The target is a transposase family protein from Bacillaceae: MRETLKQLDSRLNVVYIIHHSQLLELVVFLESKSSKCPECNDYTSKRHSAYMRKIFDLPFQNKAVILHVKSYKWFCENDTCKRKIFTERLPWIDCHRRTKRLEEALRTIVFSTSAVQAEHVCRSLKMPVSHDTLLRLVYRTSLLRRESPFHRYR

The starting design is a 90-residue minibinder: MSDIEIAEKGIKFLEKALDYNIDYYEEDDDIEDEAFSFDNMIALMDFVMENLKSKDDYDDDDDYSEDNKEFMKLLAKIFLQYIKKKKKKQ

Structure prediction before any mutation:
Amino acid sequence: MRETLKQLDSRLNVVYIIHHSQLLELVVFLESKSSKCPECNDYTSKRHSAYMRKIFDLPFQNKAVILHVKSYKWFCENDTCKRKIFTERLPWIDCHRRTKRLEEALRTIVFSTSAVQAEHVCRSLKMPVSHDTLLRLVYRTSLLRRESPFHRYR
Amino acid sequence: MSDIEIAEKGIKFLEKALDYNIDYYEEDDDIEDEAFSFDNMIALMDFVMENLKSKDDYDDDDDYSEDNKEFMKLLAKIFLQYIKKKKKKQ
Repeated sequence: MRETLKQLDSRLNVVYIIHHSQLLELVVFLESKSSKCPECNDYTSKRHSAYMRKIFDLPFQNKAVILHVKSYKWFCENDTCKRKIFTERLPWIDCHRRTKRLEEALRTIVFSTSAVQAEHVCRSLKMPVSHDTLLRLVYRTSLLRRESPFHRYR
Repeated sequence: MSDIEIAEKGIKFLEKALDYNIDYYEEDDDIEDEAFSFDNMIALMDFVMENLKSKDDYDDDDDYSEDNKEFMKLLAKIFLQYIKKKKKKQ
């Protein structure tokens, strides 16, 4: 499991692994000594605060995976920048709640079958998402491609 | 002060901070192996105390308060399982 997380971000260190019957919960620290402001691109080492993010990832060994990631907010130290405080940017996270790799897998499944069958497949693969979440994925993708979101109801 | 007493105090602090009575009965949870250490529990508790300290003065464009609460509940479970494992070894 530790190697799988290093593929997401080499700064991730696993602190705890909690085994449930169908689920793995991991407590993970993001080692950040500095961060780049998204507005001015200047680096800072001055942390404002830390917080936990709950992120779903791809299943591991037939268990769903939840990551509890300790992340930081930083002070922008550039006096000419309008940004005062910024959140650590994690390029491997999509929509705040899922890793991009999980999101990509869900999209692949949703576009390969009906939304009802996609829900069954996701549950069997230990990627439990609601039918409504899958429909929202189709709707969001249809808006980006300018397609009808109702095509999937057949 | 013993590790168990520190863990019990940690649970009590988390219950007060959450305004929530933690259910001490968890049948199926198991904390694996080398990550299960007292030093790591203390580091996590230090994180919780730091997070509570700095939250009041923050611009909250990105609100993770529910994720923090879920983690505090998980941390209380970690302390509880530590106590259970220590008592069973006796």

The site lies mostly on the target's strands, where Tyr16, Ile18, Val27, Phe29, Tyr51 and Met52 offer nonpolar surface alongside the basic Arg53, Lys54, Lys70 and Lys73. Target loops add His20 and Arg97, among others. The binder covers this site with its second and third helices and two loops, one of which pairs backbone to backbone with target Ile17 and His19. All structures and binding effects here come from computation, not experiment.

Changes are always to the binder. Each mutant is built on and compared with the reference, the best design so far, which at first is the starting design.

How does Asp62Leu with Asp67Glu look for binding?

Result: Poor; predicted binding deteriorates. In the reference, binder Asp62 only grazes target Lys73 and Thr87, whereas Asp67 lies against target Arg53 and Lys54, hydrogen-bonds to the Lys54 backbone and forms a salt bridge with Arg97. Glutamate keeps the charge but may be too long. The mutant has no reliable pose, so this remains an inference.

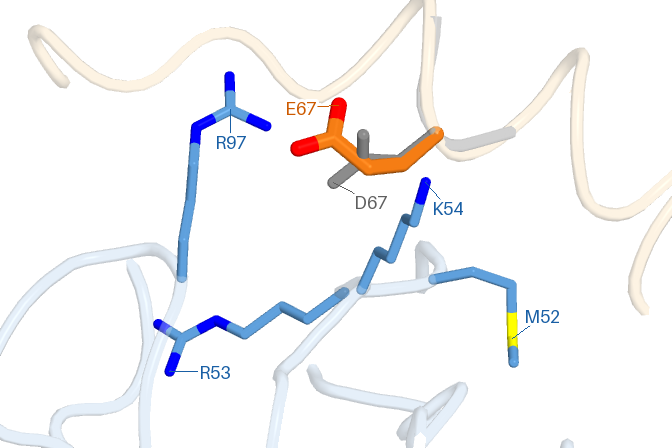
Asp67Glu, with the old side chain gray, the new one orange, and target Met52, Arg53, Lys54 and Arg97 blue. Only one of the repeated predictions is pictured each time, with dashes for its possible hydrogen bonds; the discussion ignores those that don't recur across predictions.

What's the binding outcome of Asp67Glu with Asn68Met?

Result: A predicted reduction. Binder Asn68 hydrogen-bonds to the backbone of target Met52, a bond that a methionine side chain is ill suited to replace. The mutant cannot be placed with confidence, and either change could be responsible.

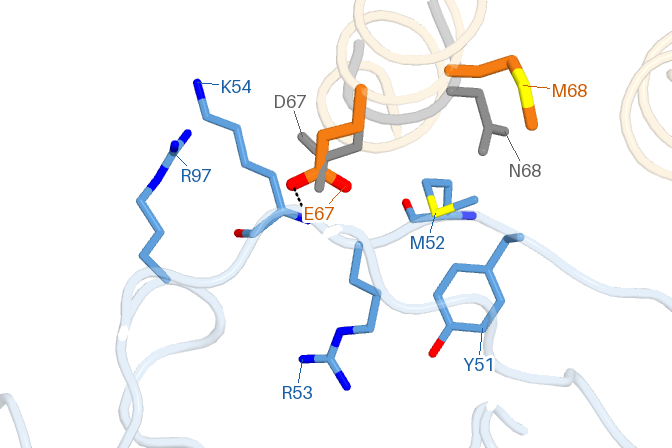
Asp67Glu and Asn68Met beside target Met52, Arg53, Lys54 and Arg97.

Is the Phe47Tyr, Tyr64Arg and Asp67Met mutant a gain, a loss or neutral for binding?

Result: A large predicted loss. Binder Phe47 rests on target Ala50, Tyr51, Met52 and Lys70, and binder Tyr64 on target Tyr51 and Arg53. The new pose is uncertain, but adding a positive charge and removing a negative one probably suits this basic surface badly. The extra hydroxyl at 47 cannot be judged separately.

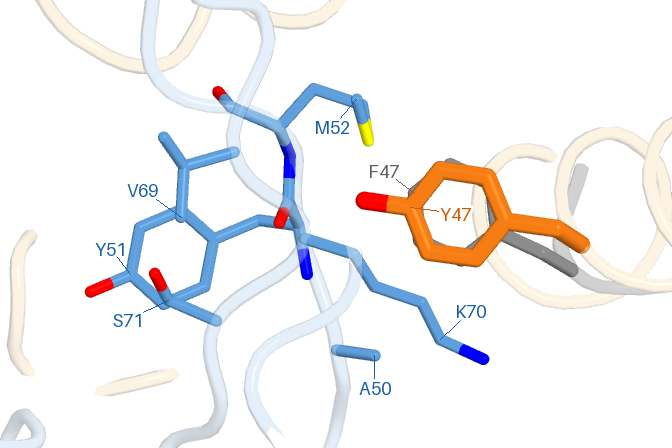
Phe47Tyr, overlaid on the reference pose, with target Ala50, Tyr51, Met52 and Lys70.

What verdict would you give Phe71Tyr with Leu74Phe?

Result: Very unfavourable; predicted binding falls sharply. On the binder's third helix, Phe71 meets target Val27 and Met52, while Leu74 meets target Ile18 and His68. Burying a hydroxyl or fitting in another ring may disturb this packing, though no dependable pose shows it.

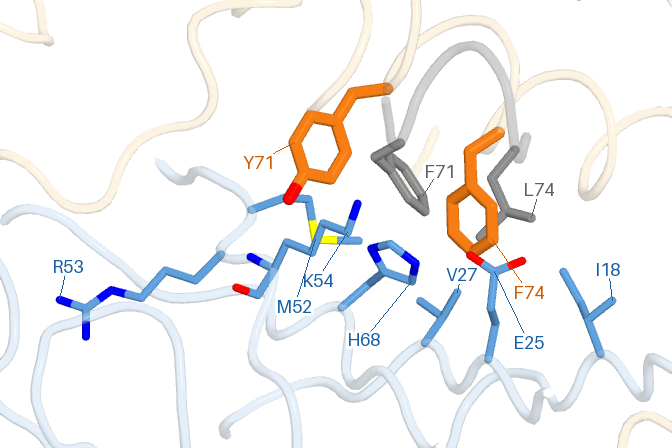
Phe71Tyr and Leu74Phe with target Ile18, Val27, Met52 and His68.

How does Asp30Asn with Ile31Leu look for binding?

Result: Unremarkable, with predicted binding about unchanged. The binder loop gives up its backbone bond from position 30 to target His19 and its packing from 31 onto target Ile18. Binder Ala35, Asn40 and Leu44 also lose their packing on target Tyr16. The contacts do not explain why this costs so little, and the reference stays.

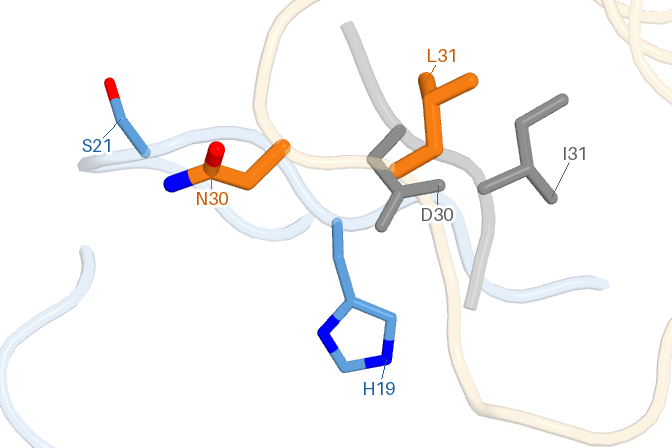
Asp30Asn and Ile31Leu near target His19 and Ser21, with the old binder overlaid on the new pose.

What's the binding outcome of Ala35Val, Tyr58Leu and Asp67Arg?

Result: A steep predicted reduction. In the binder's loops, Ala35 touches target Val15 and Tyr16, and Tyr58 touches target Ile85. Arginine at 67 would face target Arg97 with a like charge, a plausible cause, but three changes and an unresolved pose leave the matter open.

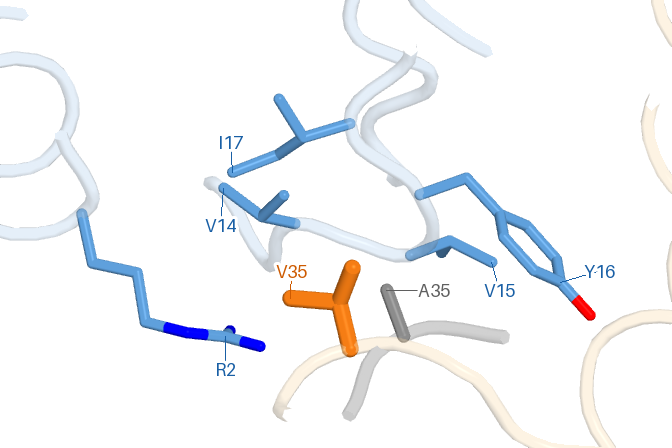
Ala35Val beside target Val15, Tyr16 and Ile17.

Would you label Asn40Trp, Phe71Met and Leu74Met together a gain, a loss or neutral?

Result: A large loss in computed binding. Binder Asn40 sits against target Val15 and Tyr16, where tryptophan may be too bulky. Flexible methionines may also fill the space of binder Phe71 and Leu74 less snugly. No trustworthy pose emerges to distinguish these possibilities.

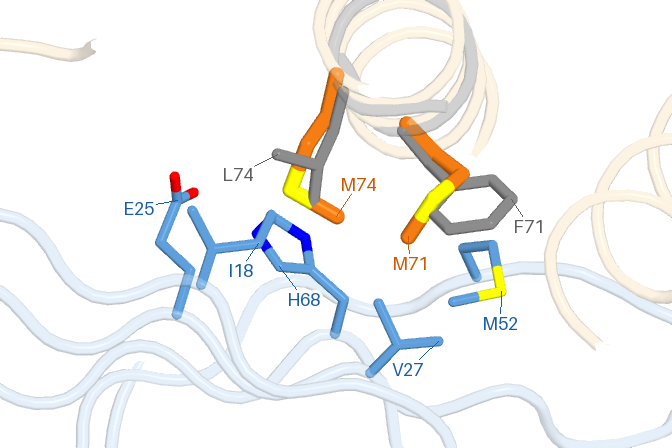
Phe71Met and Leu74Met with target Ile18, Glu25, Val27, Met52 and His68.

What verdict would you give Tyr64His, Asn68Arg and Glu70Thr?

Result: Unfavourable; predicted binding goes down. Binder His64 still packs against target Tyr51 but no longer against Arg53. Binder Arg68 loses the bond to the target Met52 backbone and finds no stable partner, and Thr70 gives up the salt bridge to target Lys54. Each loss may contribute.

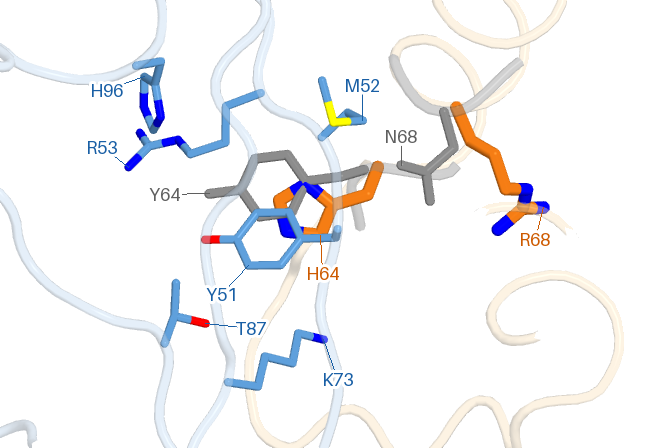
Tyr64His and Asn68Arg with target Tyr51, Met52 and Arg53.

How does Ile31Phe with Phe71Leu look for binding?

Result: Very poor; modelled binding deteriorates greatly. Both positions stay hydrophobic, yet the binder finds no convincing placement. Shape probably matters: a ring at 31 may crowd target Ile18, and leucine at 71 may cover target Val27 and Met52 less fully.

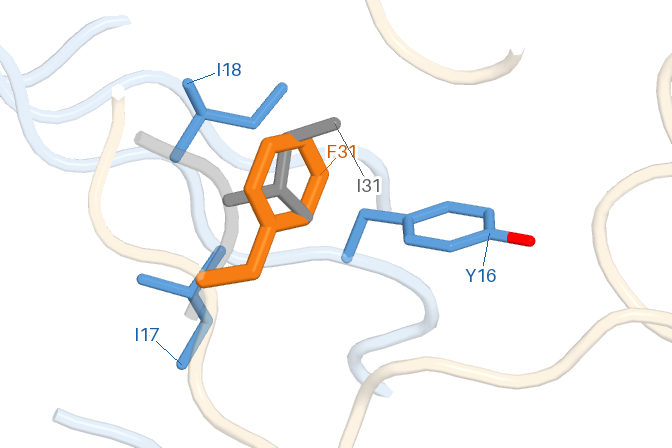
Ile31Phe beside target Tyr16, Ile17 and Ile18.

What's the binding outcome of Ile31Thr, Phe47Arg and Asp67Glu?

Result: A large predicted reduction. The changes put a polar group where the binder meets target Ile18, a positive charge near target Lys70, and a longer acid by target Arg97. Any could hurt, and the pose is too uncertain to say which does.

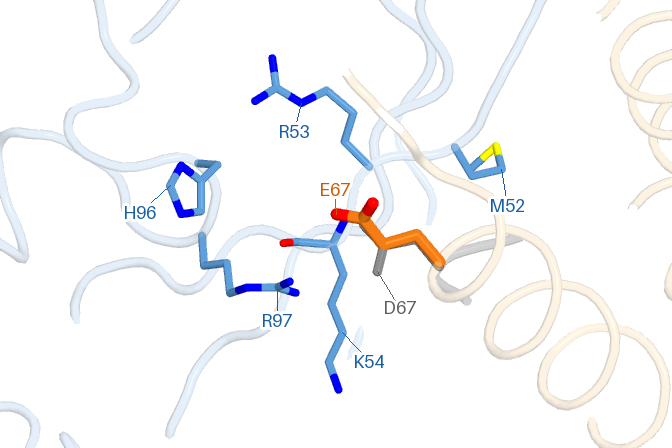
Asp67Glu with target Arg53, Lys54, His96 and Arg97.

Is Tyr64Asp with Asp67Lys a gain, a loss or neutral?

Result: A heavy predicted loss. The binder loses the ring that lies on target Tyr51 and Arg53, and reverses the charge facing target Arg97. No reliable pose remains, and an acid at 64 apparently cannot make up for these losses.

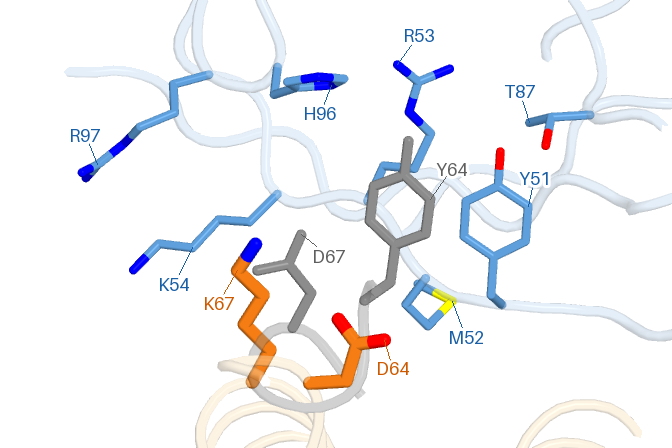
Tyr64Asp and Asp67Lys with target Tyr51, Arg53, Lys54 and Arg97.

What verdict would you give Met41Leu with Ser54Arg?

Result: Favourable; predicted binding goes up. Binder Leu41 keeps the backbone hydrogen bond to target Tyr16 and now packs against that residue too. Binder Ser54 only brushed target Ser49, whereas the longer arginine hydrogen-bonds to the backbone of target Ala50. Elsewhere, binder Leu74 gains target Glu25, while binder Ala35 and Tyr58 lose their packing on target Tyr16 and Ile85, respectively. Either change may supply the benefit, and both enter the reference.

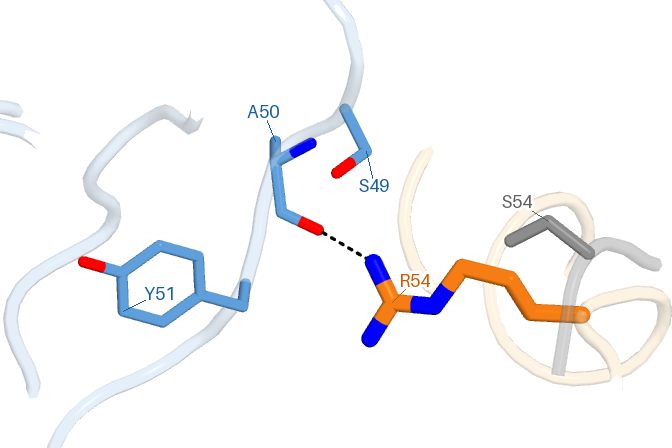
Ser54Arg near target Ser49, Ala50 and Tyr51, with the old binder overlaid on the new pose.

How does Tyr64Lys with Ile78Phe look for binding?

Result: Very poor; predicted binding drops steeply. Lysine replaces the binder's ring with a positive charge beside target Arg53. Binder Ile78 nestles against target Tyr16 and Ile18, where phenylalanine may not fit. Without a dependable pose, both explanations are tentative.

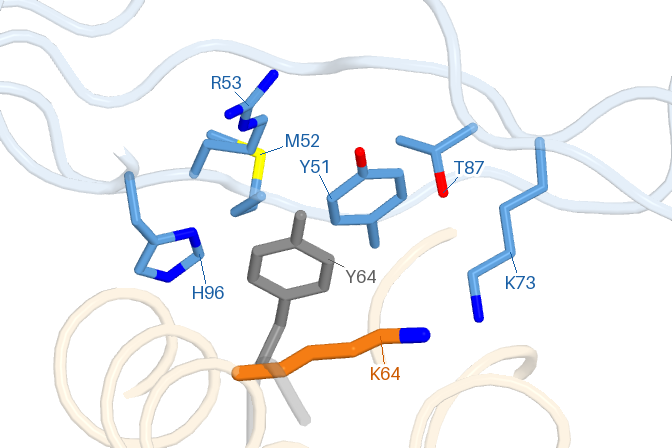
Tyr64Lys with target Tyr51, Arg53, Lys73 and Thr87.

What's the binding outcome of Asp67Asn with Leu74Glu?

Result: A severe reduction in computed binding. Asparagine is about the size of aspartate but cannot form the salt bridge to target Arg97. Glutamate at 74 would bring a negative charge against the target's nonpolar Ile18 and acidic Glu25. Both look costly, though the mutant's placement is unresolved.

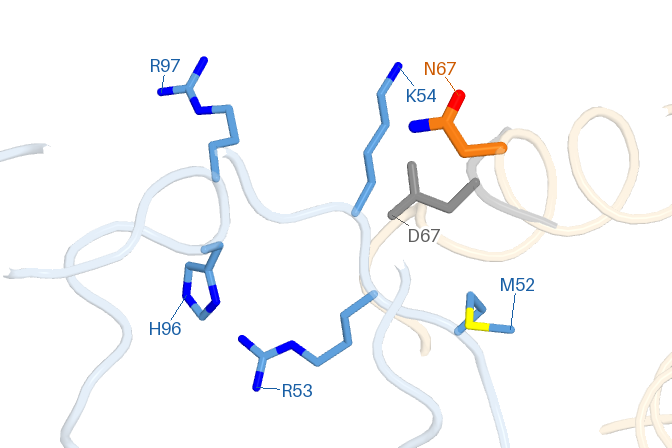
Asp67Asn beside target Arg53, Lys54 and Arg97.

Would you label Asn40Gln, Arg54Tyr and Leu74Lys together a gain, a loss or neutral?

Result: A large predicted loss. The binder loses the arginine that bonds to target Ala50, and no clear pose is found. Lysine at 74 could in principle pair with target Glu25, but mutants with either charge here fare badly, hinting that leucine's packing matters more.

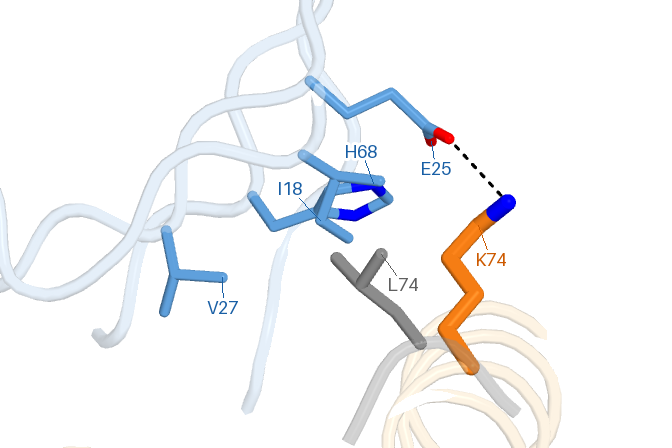
Leu74Lys with target Ile18, Glu25, Val27 and His68.

What verdict would you give Ile31Val, Asn40Lys and Tyr64Phe?

Result: Favourable; modelled binding rises. Binder Val31 shifts from target Ile18 to Tyr16, and binder Lys40 retains target Val15 and Tyr16. Binder Phe64 keeps target Tyr51 and Arg53 and adds Lys73 and Thr87. Nearby, binder Asp60 and Asp62 gain hydrogen bonds to target Thr87, and Asp62 a backbone bond to target Lys73. Dropping the hydroxyl may let this loop settle closer, but no change is tested alone. All three join the reference.

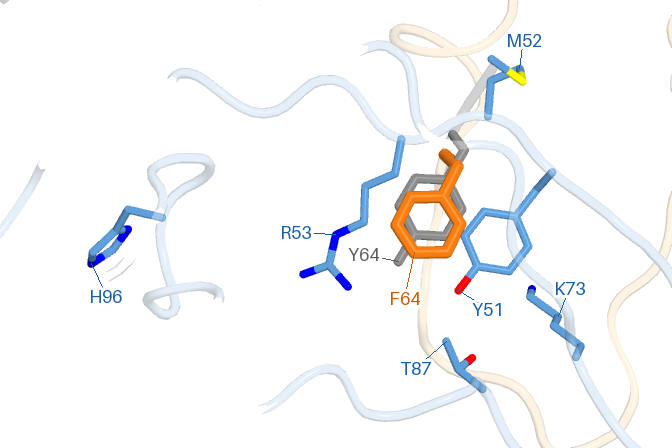
Tyr64Phe with target Tyr51, Arg53, Lys73 and Thr87.

How does Glu27Arg with Asp29Ile look for binding?

Result: Promising; predicted binding improves. Binder Ile29 gives up a hydrogen bond to target His20 but still lies against it and also reaches target Ile18, plausibly extending the nonpolar contact. Binder position 27 has no lasting target contact before or after, although its charge reversal could act indirectly. Both changes pass into the reference.

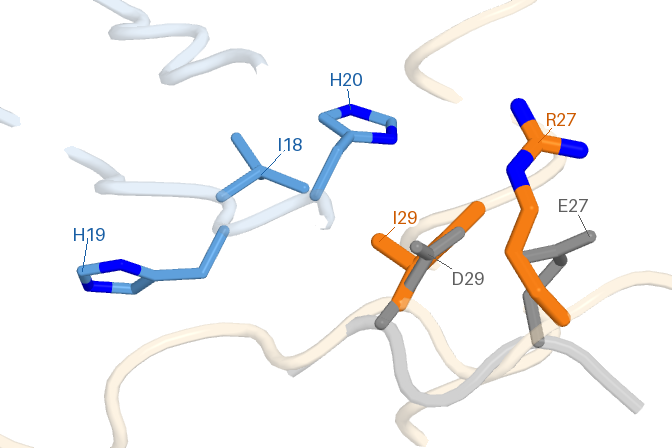
Glu27Arg and Asp29Ile with target Ile18, His19 and His20.

What's the binding outcome of Phe47Arg, Asp59Leu and Asp60Gly?

Result: A large predicted reduction. Binder Arg47 loses the ring's packing on target Ala50, Tyr51 and Met52 and sits close to the like charge of Lys70. Replacing binder Asp59 removes a bond to the target Lys84 backbone, and replacing Asp60 removes a salt bridge to target Lys73. Binder Arg54 and Phe64 also slip off target Ser49 and Lys73, respectively. Lost packing and poorer charge matching probably combine, and the reference stays.

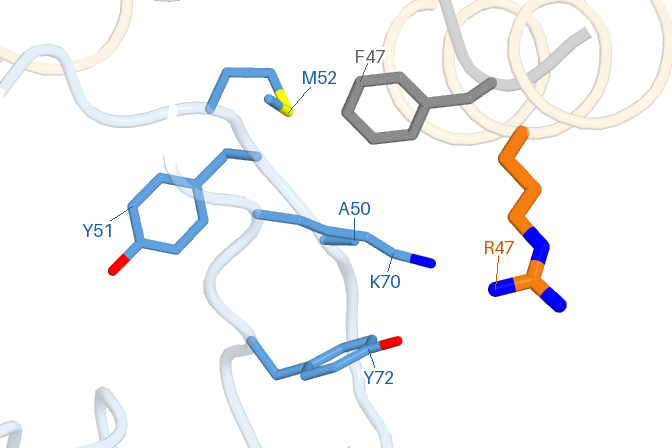
Phe47Arg with target Ala50, Tyr51, Met52 and Lys70.

The best design carries Glu27Arg, Asp29Ile, Ile31Val, Asn40Lys, Met41Leu, Ser54Arg and Tyr64Phe. Its interface is modelled with confidence, and it is predicted to bind far better than the start.

Its sequence is: MSDIEIAEKGIKFLEKALDYNIDYYERDIDVEDEAFSFDKLIALMDFVMENLKRKDDYDDDDDFSEDNKEFMKLLAKIFLQYIKKKKKKQ

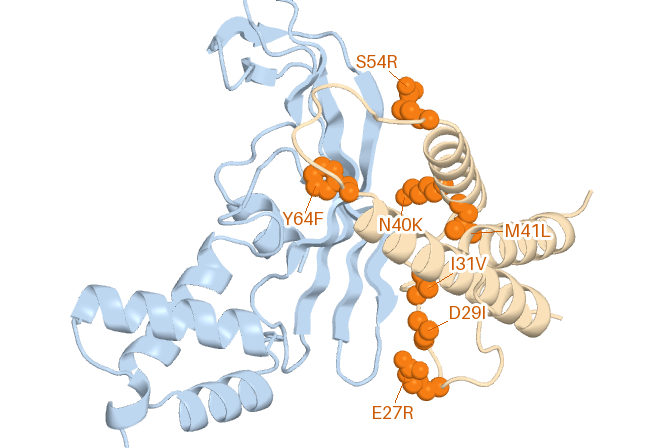
The whole final complex, with the target pale blue, the binder pale orange and side chains that differ from the start as orange spheres.

The predictions favour closely fitted nonpolar side chains over the target's strands. Binder Phe36, Leu41, Leu44 and Ile78 gather around target Tyr16, and binder Ile29, Val31 and Leu74 cover target Ile18. Binder Phe47 and Phe71 share target Met52, while binder Phe64 spans target Tyr51, Arg53, Lys73 and Thr87. Backbone bonds from binder Asp30 and Glu32 hold target His19 and Ile17, and binder Asn68 bonds to the target Met52 backbone.

They also favour acids facing the target's basic residues. Binder Asp60, Asp61, Asp62 and Asp67 pair with target Lys73, Arg83, Arg89 and Arg97, respectively. Every mutant that replaces Asp67 fares worse, even with glutamate, suggesting that both length and charge count.

Because changes always come in groups, preferences at single positions remain inferences. On that footing, the predictions favour keeping aspartate at binder position 67, asparagine at 68, phenylalanine at 47, 64 and 71, and leucine at 74, while avoiding charges at 47, 64 and 74 and bulky rings at 31, 40, 74 and 78.